Designing a nanobody against the Ig-like domain-containing cytochrome c-type biogenesis protein H

How does a binder grip a surface where greasy side chains, polar groups and charges lie side by side? It has to cover the nonpolar parts while offering partners to the polar groups it takes away from water. That is the problem posed by the strands and loops of this site on a bacterial cytochrome c-type biogenesis protein H Ig-like domain-containing protein.

Target sequence: MKKVLAFLTLFIFSCQPVPKNVPIEKYRNQFIKGVVDVSAELKSKIPNGDHFLIISVRDLENPMPVAVLRVKNPKFPYNFKITGKNKIDNSRIMEGDVILTARVSRSPMAEAQKGDLLGSLQTKVGTQNNNILINAEVK

Starting nanobody: QLQLVESGGGLVQAGGSMRLSCAASGSVVDIYSGWHRQAPGKQRELVAAISNGGTNYDDSVKGRFTISRDNTKNTVYLQMNSLKVEDTAVYYCARLTVTRDFGLYWGQGTQVTVSS

Co-folded model of the target and the binder:
Amino acid sequence: MKKVLAFLTLFIFSCQPVPKNVPIEKYRNQFIKGVVDVSAELKSKIPNGDHFLIISVRDLENPMPVAVLRVKNPKFPYNFKITGKNKIDNSRIMEGDVILTARVSRSPMAEAQKGDLLGSLQTKVGTQNNNILINAEVK
Amino acid sequence: QLQLVESGGGLVQAGGSMRLSCAASGSVVDIYSGWHRQAPGKQRELVAAISNGGTNYDDSVKGRFTISRDNTKNTVYLQMNSLKVEDTAVYYCARLTVTRDFGLYWGQGTQVTVSS
Repeated sequence: MKKVLAFLTLFIFSCQPVPKNVPIEKYRNQFIKGVVDVSAELKSKIPNGDHFLIISVRDLENPMPVAVLRVKNPKFPYNFKITGKNKIDNSRIMEGDVILTARVSRSPMAEAQKGDLLGSLQTKVGTQNNNILINAEVK
Repeated sequence: QLQLVESGGGLVQAGGSMRLSCAASGSVVDIYSGWHRQAPGKQRELVAAISNGGTNYDDSVKGRFTISRDNTKNTVYLQMNSLKVEDTAVYYCARLTVTRDFGLYWGQGTQVTVSS
């Protein structure tokens, strides 16, 4: 009963109707898997106290991320999986070419702060073995 | 606000070369710089990109196009060699920066027309 209701609830709550002509494969393939690591030069700059890893997925059609994963006090290298559950707008399909950004910050907030550590990777949704190297600092 | 100024488009014969430029109006740190194109009646597609993970090219342009960046001029380039009629499109520059917040910026587009 709960699994059936959860399925129907997800369909109702998460849906706009599927756009016509969107392959079912795109819905099945709404995931990205990979690893985040920090360059040797920046490892000493990882905060000693509470800190966060924020992994954001952006297509280039909207300045807002399509999906976000936040991790408190990550250990590197960090294995990640982003799925449709991480979407911030369930009416959008996470698909195609995307930019992953990985940010280490003392703040969990979306805005980058001075001293945050950053990495990026251009990839495609539905892939794995995505290696993101954090090798830049926000000035 | 950051402004992107694209230049270098126009008409060129098949087999020819052209360089597109995308200059930023201020000092920026890009975490992504890329060129996209849109042919009439088609979806916009990635052509070439620079990110922290390196460069990436669409298969249709590998070996012919080269993306590069000159940080002293805050400019991203697309060198296009061995141009084909199929490369005819409006070319757009996109840059994701951290100058303030994460900022996604698009150029206005520049037409590239390759004649046979």

Numbering is sequential along each chain and follows no antibody scheme. All structures and outcomes here are computed predictions, not measurements. Each step mutates the working design, the best so far, and is compared with it.

Q: Does Y32F+L96I sacrifice binding strength?

A: Yes, the predicted loss is large. Binder Y32 starts against target L60, I99 and Q122, and binder L96 against target R58 and I99. With the hydroxyl removed and the leucine's branch moved, no reliable pose emerges, and neither mutation can be blamed alone. The starting design stays.

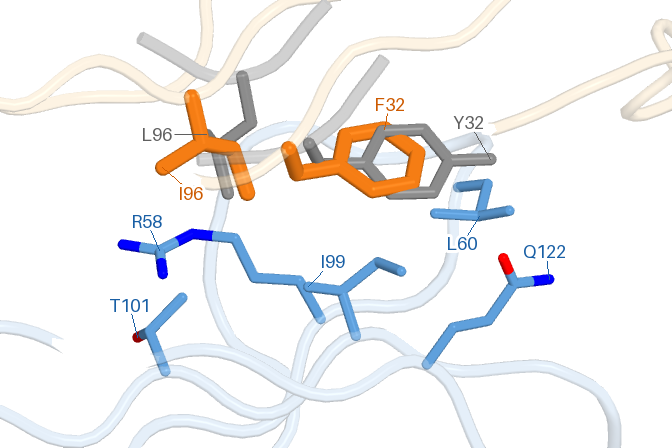
Y32F+L96I near target R58, L60, I99 and Q122, with old side chains gray, new ones orange and target residues blue. The close-ups each come from a single predicted structure, whose polar contacts are dashed; the text counts only contacts that most of the models share.

Q: Suppose I31F is introduced into the binder. What happens to its binding?

A: It is predicted to weaken sharply, and the mutation is dropped. Binder I31 rests on target L118 and S120, and its backbone hydrogen bonds to S120. The mutant cannot be placed with confidence, perhaps because a rigid ring does not fit so close to the strand.

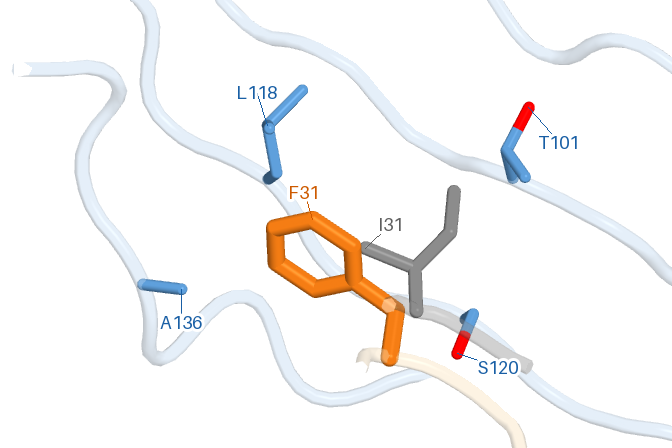
I31F beside target T101, L118 and S120.

Q: Is the S51T variant worth synthesizing for tighter binding?

A: Likely yes: predicted binding improves, and T51 enters the working design. In CDR2, serine only grazes target S120, L121 and Q122, whereas threonine sits firmly against them. Its extra methyl group probably fills a small gap while the hydroxyl is retained.

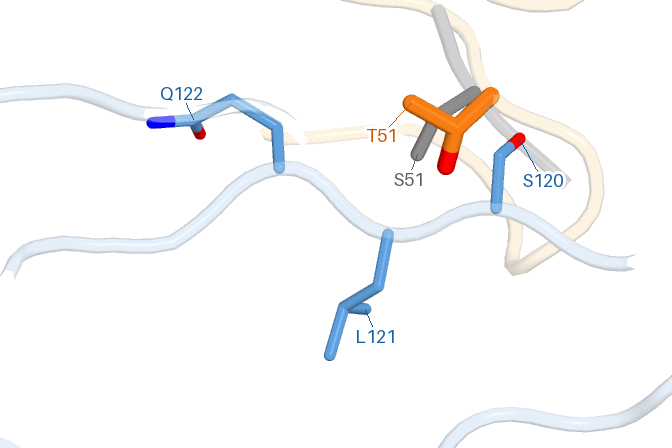
S51T beside target S120, L121 and Q122.

Q: Does N52G cost binding strength?

A: Yes, a great deal in the prediction, so N52 stays. This CDR2 asparagine hydrogen bonds to target S120 and N135 through both backbone and side chain. With glycine the binder docks differently, pairing that backbone with target A110 instead. The asparagine seems to help hold the loop in register with the strands.

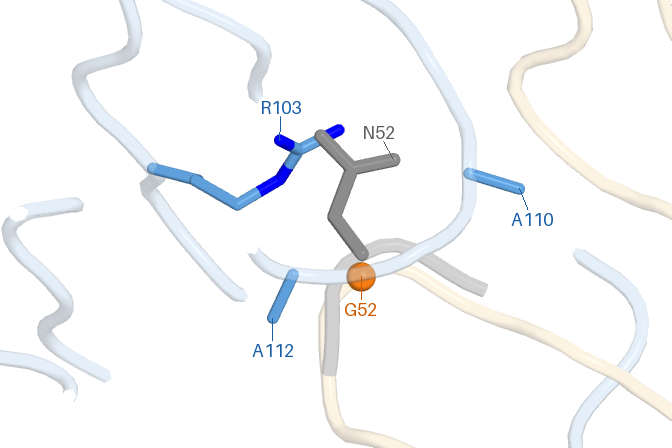
N52G near target R103, A110 and A112, with the old binder laid onto the new pose.

Q: Suppose L104F is introduced. How does binding respond?

A: It is expected to weaken, and leucine is kept. Binder L104, in CDR3, lies against target L60, N62 and P63. Phenylalanine trades N62 for E61 and I99. Elsewhere, binder L46 and A49 gain contact with target L60 and Q122 respectively, while binder N52 loses its side-chain hydrogen bond to target S120. The ring may nudge the whole binder into a poorer fit.

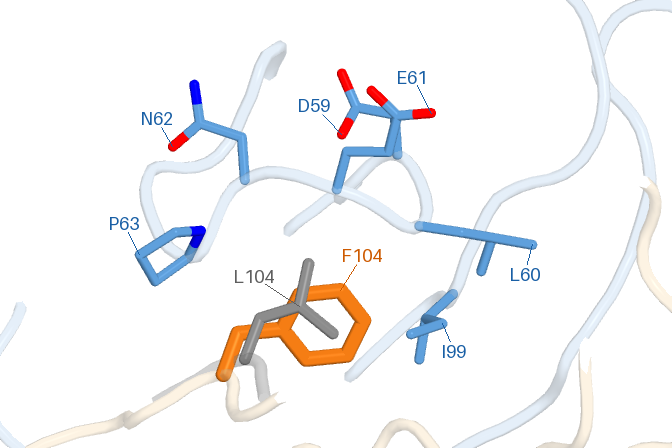
L104F among target L60, E61, N62, P63 and I99.

Q: Is Y32W worth making if the goal is tighter binding?

A: Yes, modelled binding improves, and W32 is carried forward. In CDR1, tryptophan keeps tyrosine's contacts with target L60, I99 and Q122 and adds a hydrogen bond to Q122. A broad ring with a polar NH plausibly suits this mixed patch. The gain comes even though binder L46 loses its packing and binder N56 its hydrogen bond with target Q122, and the binder's N52 side chain lets go of target S120.

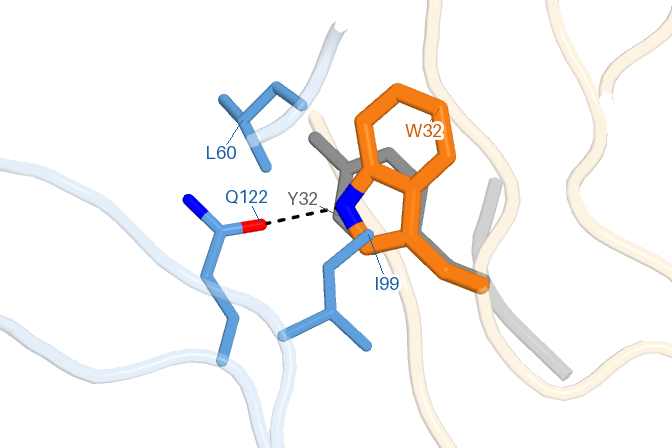
Y32W beside target L60, I99 and Q122.

Q: Does I31F+N52S sacrifice binding strength?

A: Yes, computed binding falls steeply, and both are discarded. Binder I31 now touches target T101, L118 and S120, while binder N52 hydrogen bonds to target S120 and N135. The variant has no trustworthy pose. I31F was already damaging alone, so serine's share is unknown.

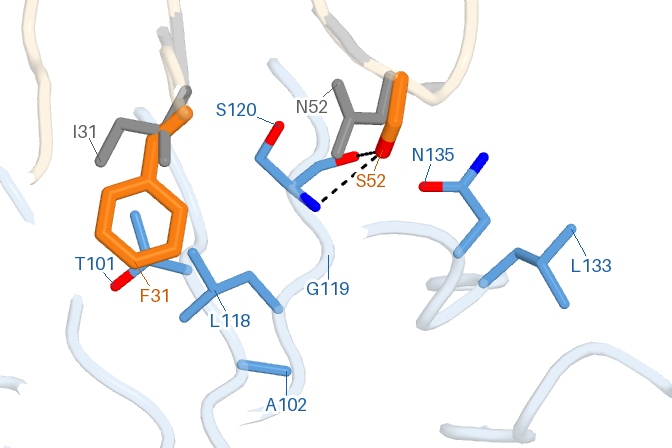
I31F+N52S near target T101, L118, S120 and N135.

Q: Suppose the binder carries V98Y+R100L. What happens?

A: Predicted binding becomes far weaker, and the working design stands. In CDR3, V98 brushes target A112, L118 and V138, and the R100 backbone hydrogen bonds to that of target A112. No dependable complex results. Tyrosine may be too bulky or leucine may alter the loop, but the contacts do not settle it.

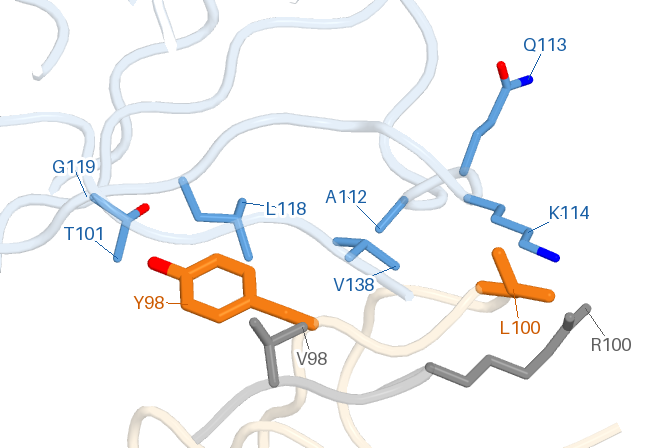
V98Y+R100L near target A112, L118 and V138.

Q: Is V29I+D101S worth synthesizing for a tighter grip?

A: Likely so: it is predicted to bind better, and both mutations are adopted. In CDR1, V29 only skims the target, while the longer isoleucine settles on target V138. In CDR3, D101 lies close to target E111, another negative charge. Serine makes no lasting contact, but neighbouring binder R100 now forms a salt bridge with E111. Better packing and relief of repulsion may both contribute; this step does not separate them.

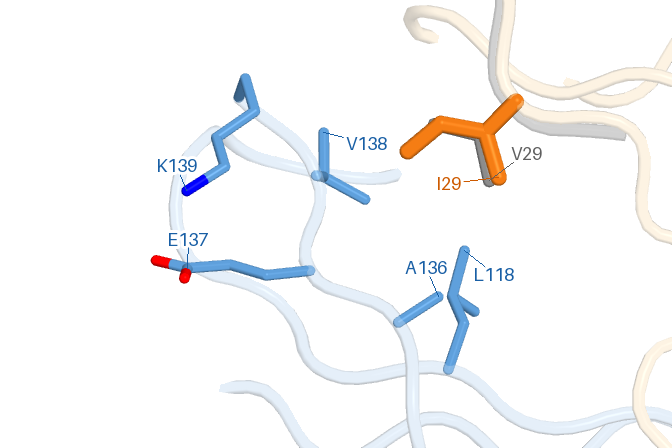
V29I beside target L118, A136, E137 and V138.

Q: Does I31F cost binding strength in this updated design?

A: Yes, the predicted loss is again large, and isoleucine stays. Binder I31 here leans on target T101 and keeps its backbone bond to target S120. Phenylalanine once more leaves the pose uncertain, suggesting that the adopted mutations have made no room for a ring.

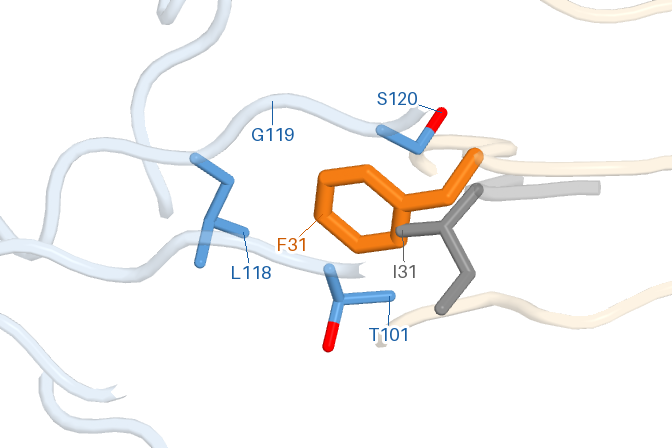
I31F beside target T101, L118, G119 and S120.

Q: Suppose T51S+N52S is introduced. What becomes of binding?

A: It is expected to weaken greatly, so neither is kept. The pair removes the binder T51 methyl near target S120, L121 and Q122, along with the binder N52 amide that hydrogen bonds to target N135. Serines may be too short for these roles, though there is no convincing pose to confirm it.

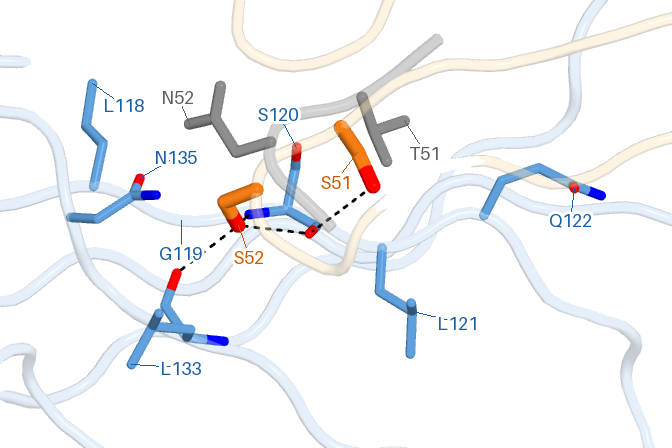
T51S+N52S near target S120, L121, Q122 and N135.

Q: Is W32V+V98I worth making for tighter binding?

A: No, it is predicted to bind far worse and is set aside. Binder W32 covers target L60 and I99 and hydrogen bonds to target Q122, while binder V98 scarcely meets target A112 and L118. The variant finds no clear placement. Valine lacks tryptophan's reach and its hydrogen bond donor, a plausible cause, but V98I may contribute too.

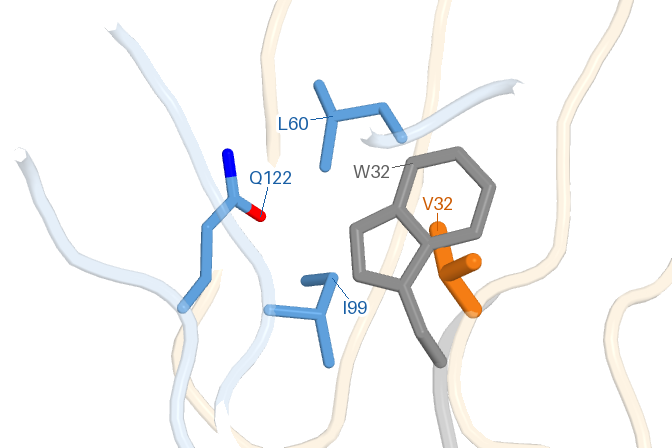
W32V beside target L60, I99 and Q122.

Q: Does F102I sacrifice binding strength?

A: Yes, modelled binding drops sharply, and F102 remains. This CDR3 ring lies against target R58, whereas isoleucine makes only glancing contact with R58 and A112. Binder R100 loses both its salt bridge to target E111 and its backbone bond to target A112. Binder L96 also leaves target P63, although binder L46 gains target L60. A flat ring against arginine probably steadies the whole loop.

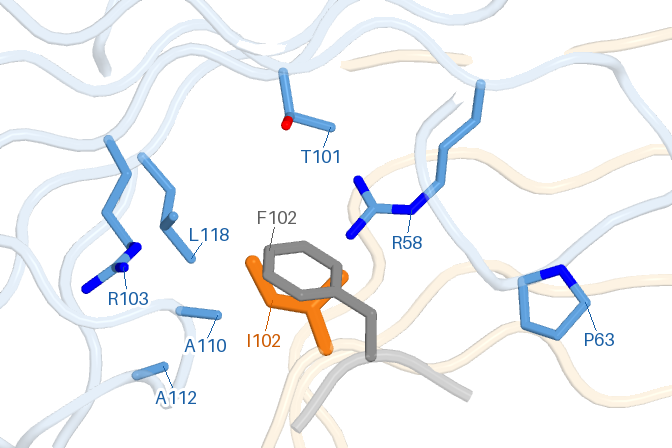
F102I near target R58, P63, R103 and A112.

Q: Suppose N56S+T99Y is introduced. How does binding fare?

A: Far worse in the prediction, so the pair is dropped. Binder N56, in CDR2, rests against target Q122, and binder T99, in CDR3, lightly touches target A112 and V138. Without a reliable pose, the effect of shortening one cannot be told from that of enlarging the other.

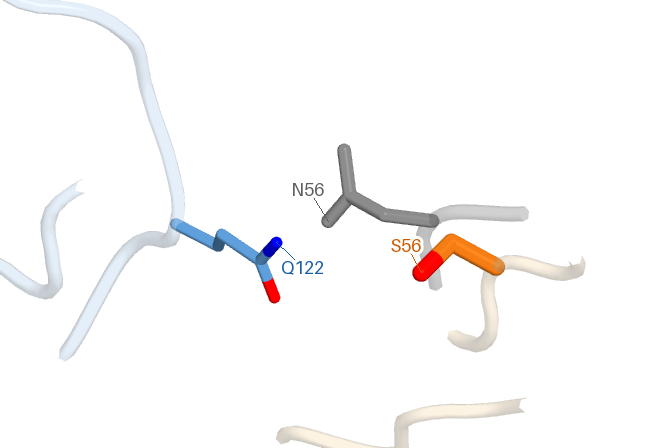
N56S beside target Q122.

Q: Is L104W worth synthesizing for tighter binding?

A: No, computed binding is much weaker, and leucine stays. Binder L104 now contacts target E61 and P63, while tryptophan contacts P63 and I99. Binder N52, V98 and F102 gain packing, but binder W32 loses its packing against target Q122, binder L96 leaves target P63, and the salt bridge to target E111 breaks. Like phenylalanine, this ring reaches target I99 and seems to disturb the fit elsewhere.

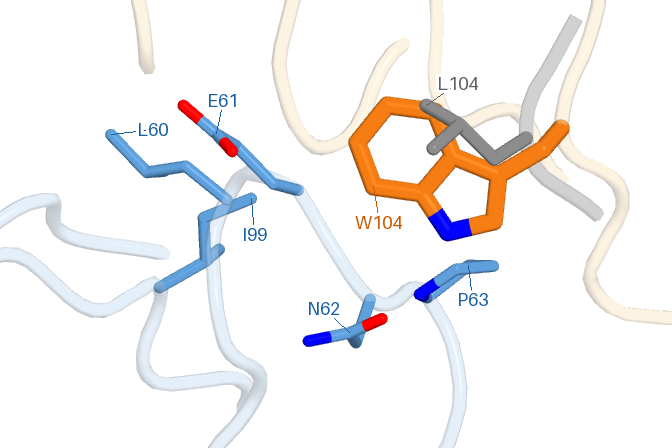
L104W among target L60, E61, P63 and I99.

Q: Does A49H+N56L give up binding strength?

A: Yes, the predicted loss is large, and neither is adopted. Both CDR2 residues lie by target Q122, with A49 just brushing it and N56 packed against it. The variant cannot be docked with confidence. Histidine may crowd the glutamine, or leucine may suit its polar amide poorly.

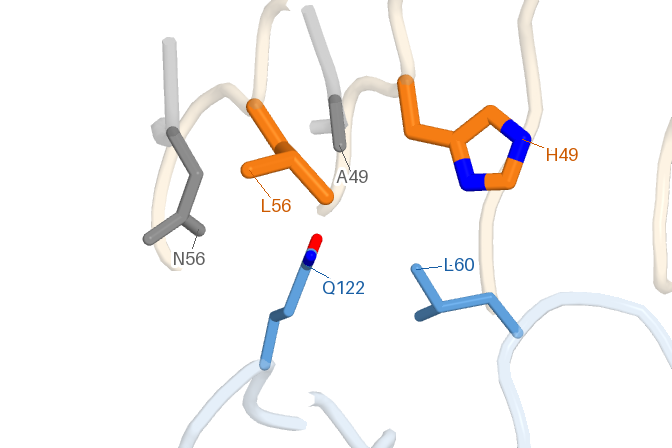
A49H+N56L near target L60 and Q122.

The best design overall carries V29I+Y32W+S51T+D101S. It is predicted to bind far better than the start, with a confidently modelled interface.

Final sequence: QLQLVESGGGLVQAGGSMRLSCAASGSVIDIWSGWHRQAPGKQRELVAAITNGGTNYDDSVKGRFTISRDNTKNTVYLQMNSLKVEDTAVYYCARLTVTRSFGLYWGQGTQVTVSS

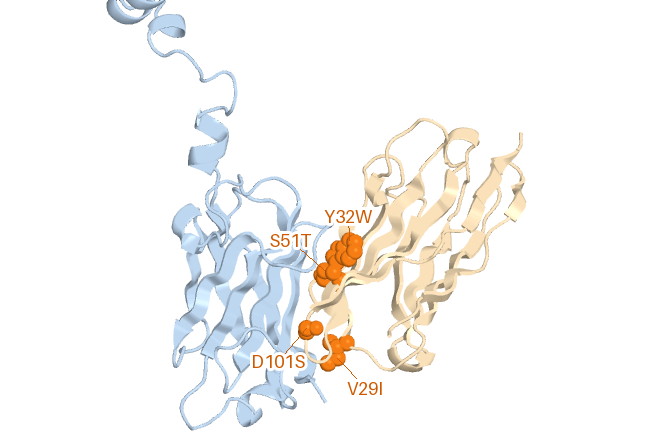
The final complex, with the target pale blue, the binder pale orange and side chains that differ from the start as orange spheres.

Along the target's strands, the predictions favor a close fit: binder I31 against target T101, binder T51 along target S120 to Q122, and the binder N52 amide at target N135. The backbones of binder I31, N52 and G53 hydrogen bond to target S120. At binder position 32, they favor a large aromatic that covers target L60 and I99 and can hydrogen bond to Q122.

In CDR3, they favor the F102 ring on target R58, leucines at 96 and 104 around target P63, and R100 paired with target E111. A neutral binder residue 101 and binder I29 on target V138 are favored together. They argue against rings at binder positions 31 and 104, glycine at 52 and isoleucine at 102. Enlarging the lightly touching binder residues 49, 98 and 99 also fares poorly, though each was tried only alongside another mutation.